# Side-chain swaps in a minibinder against a cytochrome C biogenesis protein

A tyrosine, set in a loop between a proline and two glutamates, marks this site on a cytochrome C biogenesis protein from Bacillaceae. Another loop and neighbouring helices complete the surface.

Target sequence: MKFEYVKFEVLLPEDYIVPLRNEWNKYGYITVGDYDHVVSYSETKGYWRPLEASNPFEGKTGNIANGSKCKMEFKTPFENIEEVKTIIKSIHPYEEPIINVVPLLS

Starting binder sequence: LTAHFDELEDRLLNGPPTPPVLARFREIIKENLEKPFRSRVFEVLKAYNFAVFSGEDPDSPEVRRLRAELLAAAREVRARVEQ

The 83-residue binder meets the target mainly through its second and third helices. All structures and outcomes here are computed predictions, untested by experiment. Each design makes swaps in the template, the best binder so far, and is compared with it. Only a design that ranks better replaces the template.

1. What does R38W/F42L/K46T/F53W do to the starting binder? Result: It is predicted to bind worse. These third-helix swaps replace a salt bridge to target Glu95 and side chains resting against target Pro93, Tyr94 and Ile91. The variant has no reliable placement, so the cause stays open.

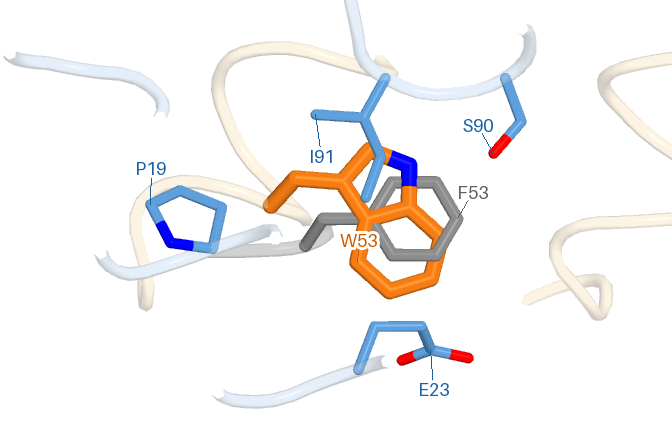
F53W beside target Glu23 and Ile91, with the old side chain gray, the new one orange and target residues blue. Here and below, any dashes link polar atoms that lie close in one sampled model; the discussion ignores those that don't recur across predictions.

2. How does E27N/R38V/F50Y/F53Y fare? Result: The modelled interaction gets weaker. Valine cannot reproduce the salt bridge of binder Arg38, and the tyrosines add hydroxyls where phenylalanines meet target Tyr16 and Ile91. Either change could matter, but the new contacts are uncertain.

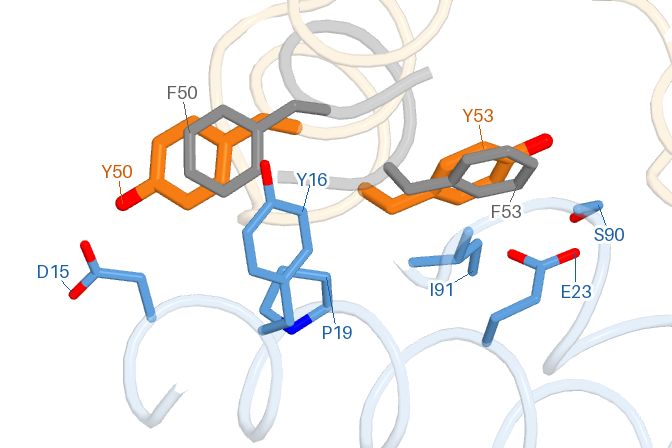
F53Y and F50Y with target Asp15, Tyr16, Glu23 and Ile91.

3. What follows from P20E/R38G/S54Q? Result: The design ranks worse. It finds no dependable position on the target. Glycine removes the arginine's links to target Ala53 and Glu95 and may loosen the helix, while glutamate puts a charge where proline lay against target Thr86.

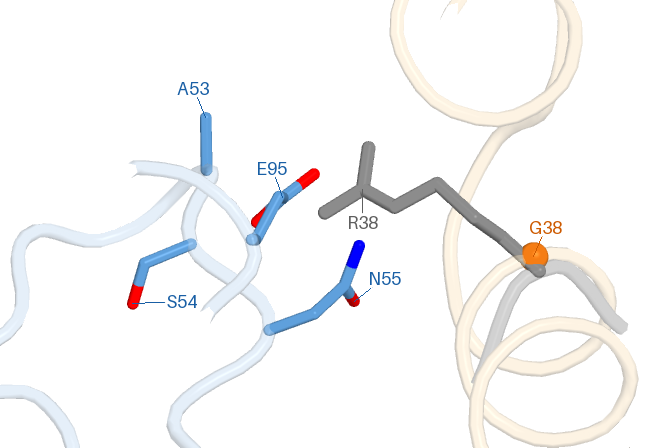
R38G near target Ala53, Asn55 and Glu95.

4. How does R38Y/N49W/F53L compare? Result: It is predicted to bind better and becomes the template. Binder Tyr38 trades the salt bridge for a hydrogen bond to target Glu95 and lies against target Asn55. Binder Trp49 hydrogen-bonds to target Ser90 and adds packing there and on Ile91, while binder Leu53 keeps the phenylalanine's partners. The added aromatic surface may explain the gain.

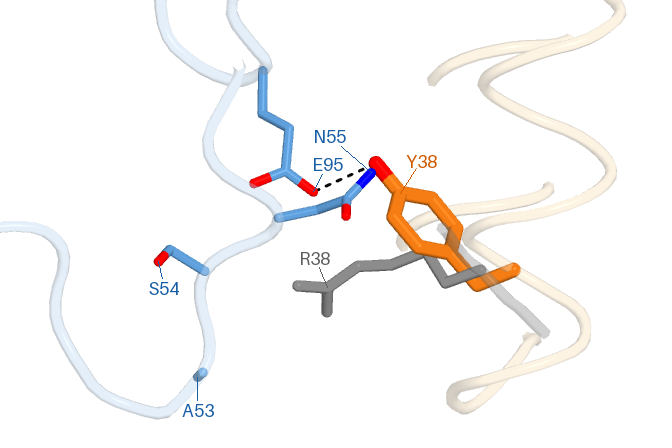
R38Y alongside target Ala53, Asn55 and Glu95.

5. What happens with L45W/L53F? Result: The modelled interaction gets much weaker. Binder Leu45 only grazes target Ser90, and binder Leu53 sits against target Glu23 and Ile91. Enlarging both, a helical turn to either side of binder Trp49, may crowd this face, though no trustworthy pose confirms it.

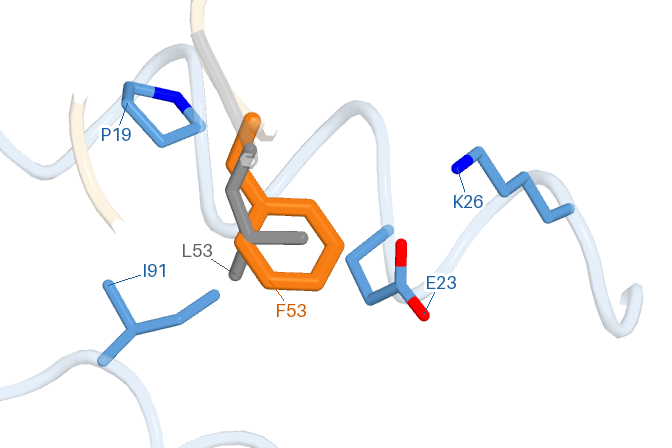
L53F with target Pro19, Glu23 and Ile91.

6. Where does K30L/Y38R/L53F rank? Result: It ranks worse. Binder Arg38 regains its salt bridge to target Glu95, which binder Leu30 also touches, and binder Phe53 keeps the leucine's partners. However, binder Ala23 loses target Lys89 and Ser90, and binder Arg26 loses its bond to that serine's backbone, suggesting a less well seated second helix.

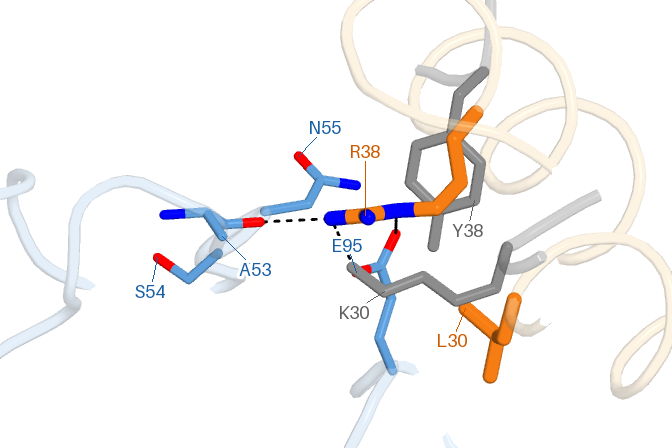
Y38R and K30L around target Ala53, Asn55 and Glu95.

7. What is the effect of A23L/K35R/L45A/S54D? Result: The swaps are predicted to weaken binding greatly. Small binder Ala23 fits against target Lys89 and Ser90, where leucine may lack room, and binder Lys35 bonds to the backbone of target Ser54, a geometry arginine may not match. The variant's own contacts are unresolved.

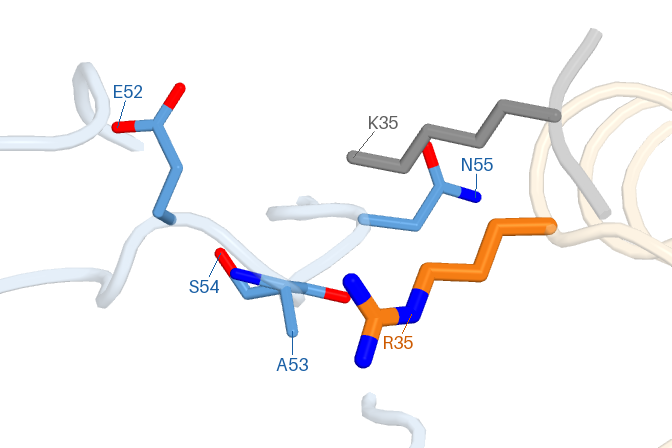
K35R, laid onto the template's pose, near target Glu52, Ser54 and Asn55.

8. How does the binder respond to E43Y/K46V/L53V? Result: It is predicted to bind far worse. No clear docking emerges. Valine is short and favors helices poorly, so it may fail to replace binder Lys46 against target Pro93, or binder Leu53 against target Glu23 and Ile91.

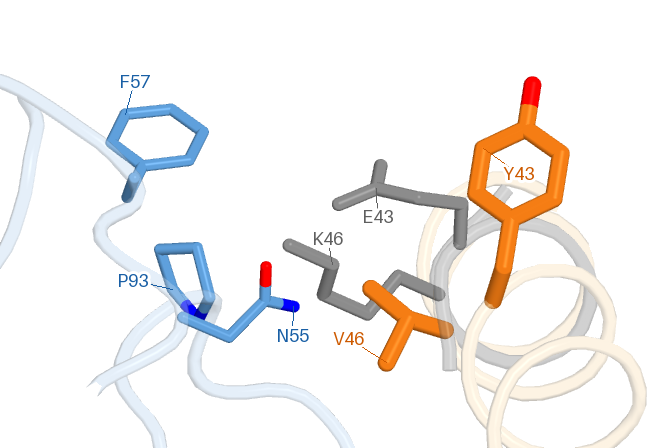
E43Y and K46V, superimposed on the template's pose, with target Asn55, Phe57 and Pro93.

9. What comes of K35A/Y38H/L53M? Result: The design ranks far worse. Alanine cannot make the lysine's hydrogen bond to target Ser54, and histidine may fall short of the tyrosine's reach to target Glu95. A looser hold on both target loops is plausible, but the placement is too uncertain to tell.

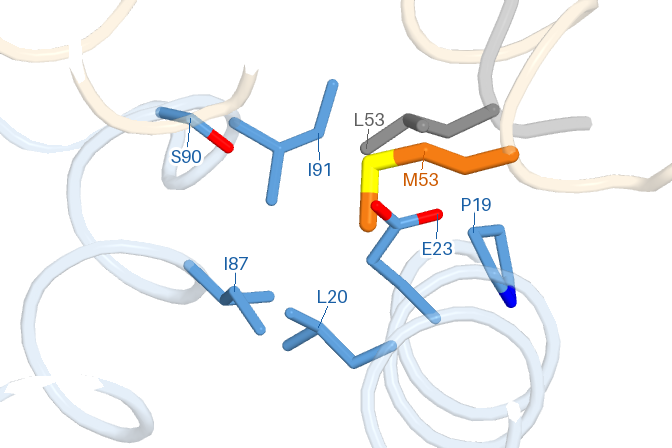
L53M among target Pro19, Glu23, Ile87 and Ile91.

10. What does L45W/W49N/L53F do? Result: The modelled interaction gets stronger, and these swaps carry forward. Binder Trp45 covers target Lys89 and Ser90, Asn49 of the binder bonds to that serine's backbone, and binder Phe53 touches target Glu23, Ser90 and Ile91. Only W49N separates this from design 5, so the two large rings appear to need a smaller residue between them.

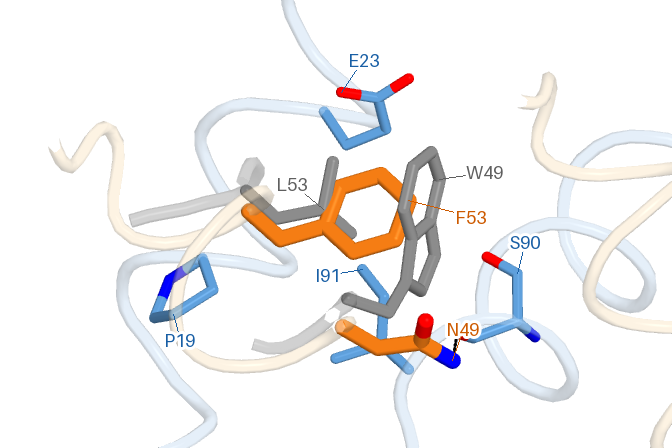
L53F and W49N with target Glu23, Ser90 and Ile91.

11. How does Y38R/P58L fare? Result: It is predicted to strengthen binding and becomes the template. Binder Arg38 gives up packing against target Asn55 for a salt bridge to Glu95 and a bond to the Ala53 backbone. Binder Leu58, in a loop, makes no lasting target contact. Arginine is the likelier contributor, but it is not isolated and also appears in the lower-ranked design 6.

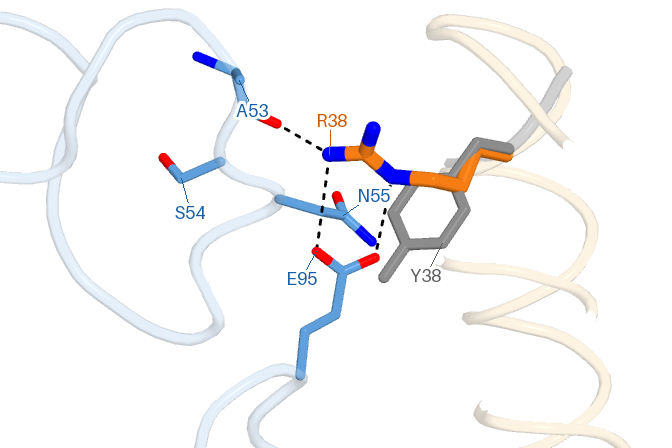
Y38R beside target Ala53, Asn55 and Glu95.

12. What follows from K46F/F53L? Result: Predicted binding is far worse, with no settled pose. Leucine at binder position 53 is tolerated in design 4, which casts suspicion on replacing the flexible lysine over target Pro93 with a rigid ring. The leucine now has different neighbours, however, so either swap could be responsible.

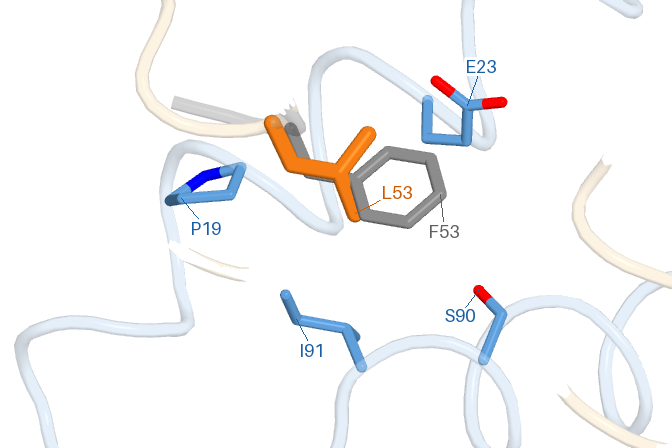
F53L near target Glu23, Ser90 and Ile91.

13. Where does P20V/S39R/N49S/E69A rank? Result: It ranks better and is the new template. Binder Arg39 keeps the serine's hydrogen bond to target Asn55 and adds packing with its longer chain. Binder Val20 and Ser49 preserve contacts with target Thr86 and Ser90, respectively, while binder Ala69 has no steady partner. Binder Trp45 now reaches target Ile91, perhaps because the small serine leaves room.

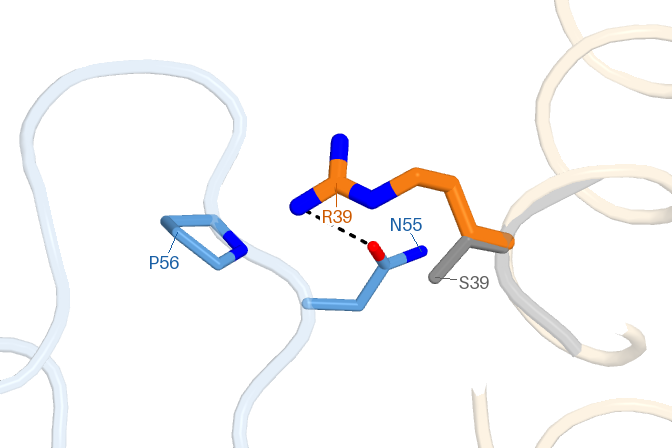
S39R with target Asn55 and Pro56.

14. What happens with A23R/F42N/F50S? Result: The modelled interaction gets much weaker. Arginine may not fit where alanine nestles against target Thr86, Lys89 and Ser90. The other swaps remove rings lying on target Pro93 and Glu95, and on Asp15 and Tyr16. Without a credible pose, these effects remain conjecture.

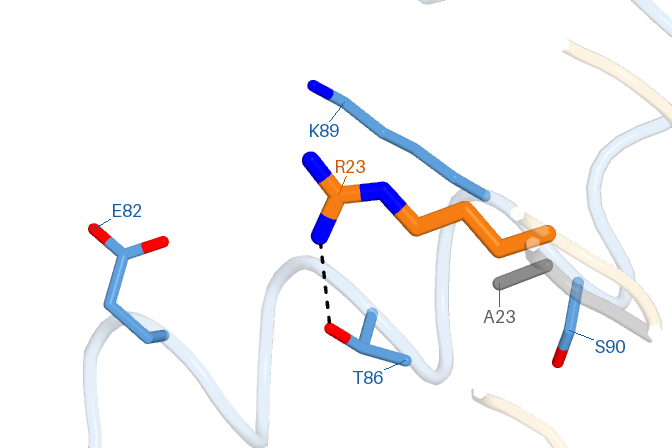
A23R near target Thr86, Lys89 and Ser90.

15. How does P19R/R38G/F50H compare? Result: It is predicted to bind far worse. Glycine again removes the salt bridge to target Glu95, while more polar side chains replace proline against target Glu23 and phenylalanine against target Tyr16. The binder cannot be placed reliably, and no single swap takes the blame.

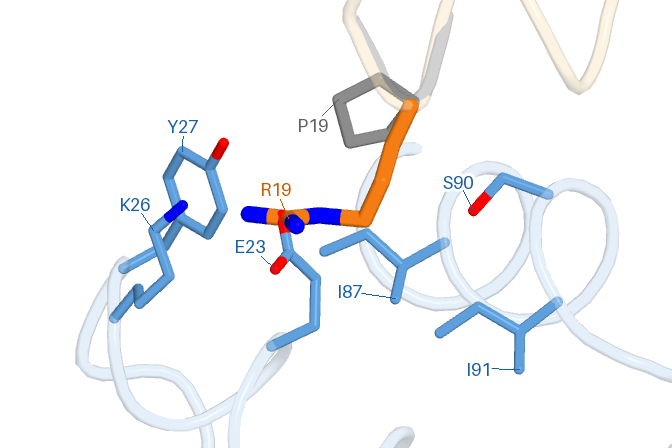
P19R, overlaid on the template's pose, with target Glu23, Tyr27 and Ile87.

16. What is the effect of A23V/K30G/F42H? Result: The swaps are predicted to weaken binding. Binder Val23 keeps the alanine's partners, but glycine loses the lysine's salt bridge to target Glu96 and its bond to the Glu95 backbone. Binder His42 no longer touches target Pro93. A poorer grip on this acidic loop is a likely cause.

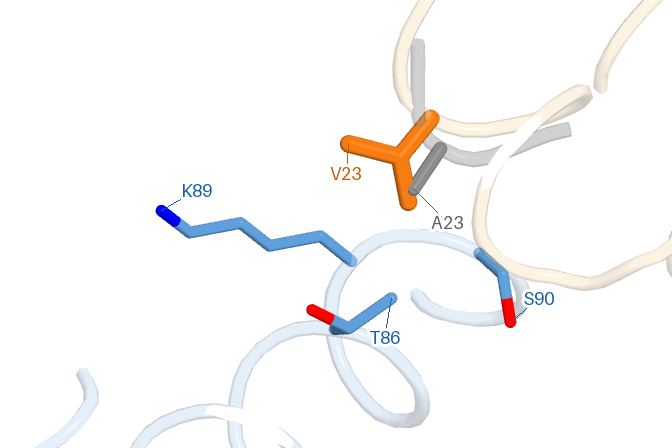
A23V beside target Thr86, Lys89 and Ser90.

17. What comes of G15S/K30L/S49T/A69E? Result: The design ranks far worse. Binder Leu30 still touches target Glu95 but cannot make the lysine's polar links, and binder Thr49 loses the bond to the target Ser90 backbone. Binder Arg26 also releases the backbone of target Lys89 and His92. These losses probably matter most, as binder positions 15 and 69 make no consistent target contact.

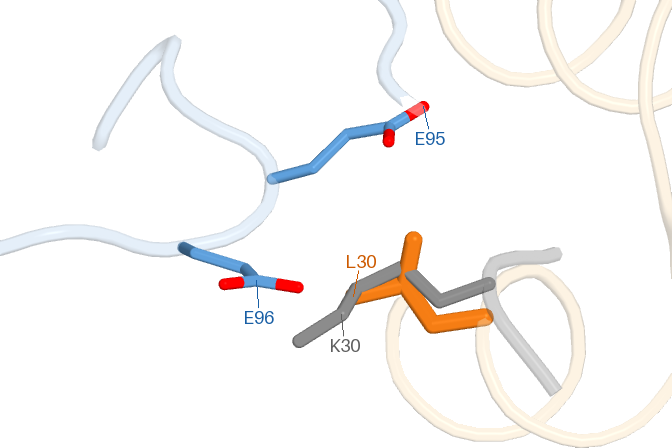
K30L with target Glu95 and Glu96.

The best binder overall is design 13, which ranks far better than the start and has a confidently predicted interface. Its net swaps are P20V/S39R/L45W/N49S/P58L/E69A.

Final binder sequence: LTAHFDELEDRLLNGPPTPVVLARFREIIKENLEKPFRRRVFEVWKAYSFAVFSGEDLDSPEVRRLRAALLAAAREVRARVEQ

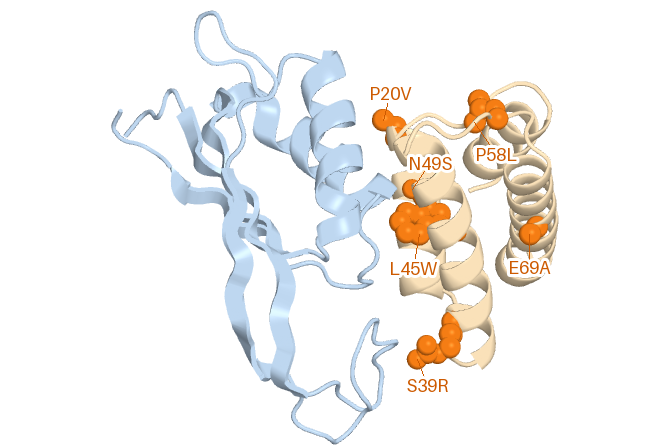
The whole final complex, with the target pale blue, the binder pale orange and side chains that differ from the start as orange spheres.

The predictions favor long, positively charged side chains facing the target's loops. Binder Lys30 and Arg38 pair with target Glu96 and Glu95, binder Arg26 and Lys35 hydrogen-bond to the target backbone, and binder Arg39 engages target Asn55. Tyrosine can also serve at binder position 38.

Around target Ser90 and Ile91, they favor aromatic residues at binder positions 45 and 53, with a small hydrogen-bonding serine or asparagine at 49 and a compact alanine at 23. Binder Phe42 and Lys46 cover target Pro93, and binder Phe50 covers target Tyr16.

The clearest thing to avoid is large rings at binder positions 45, 49 and 53 together. Designs that remove the charge at binder position 30, shorten 38, enlarge 23, or replace 42, 46 or 50 also rank worse, though always in company with other swaps.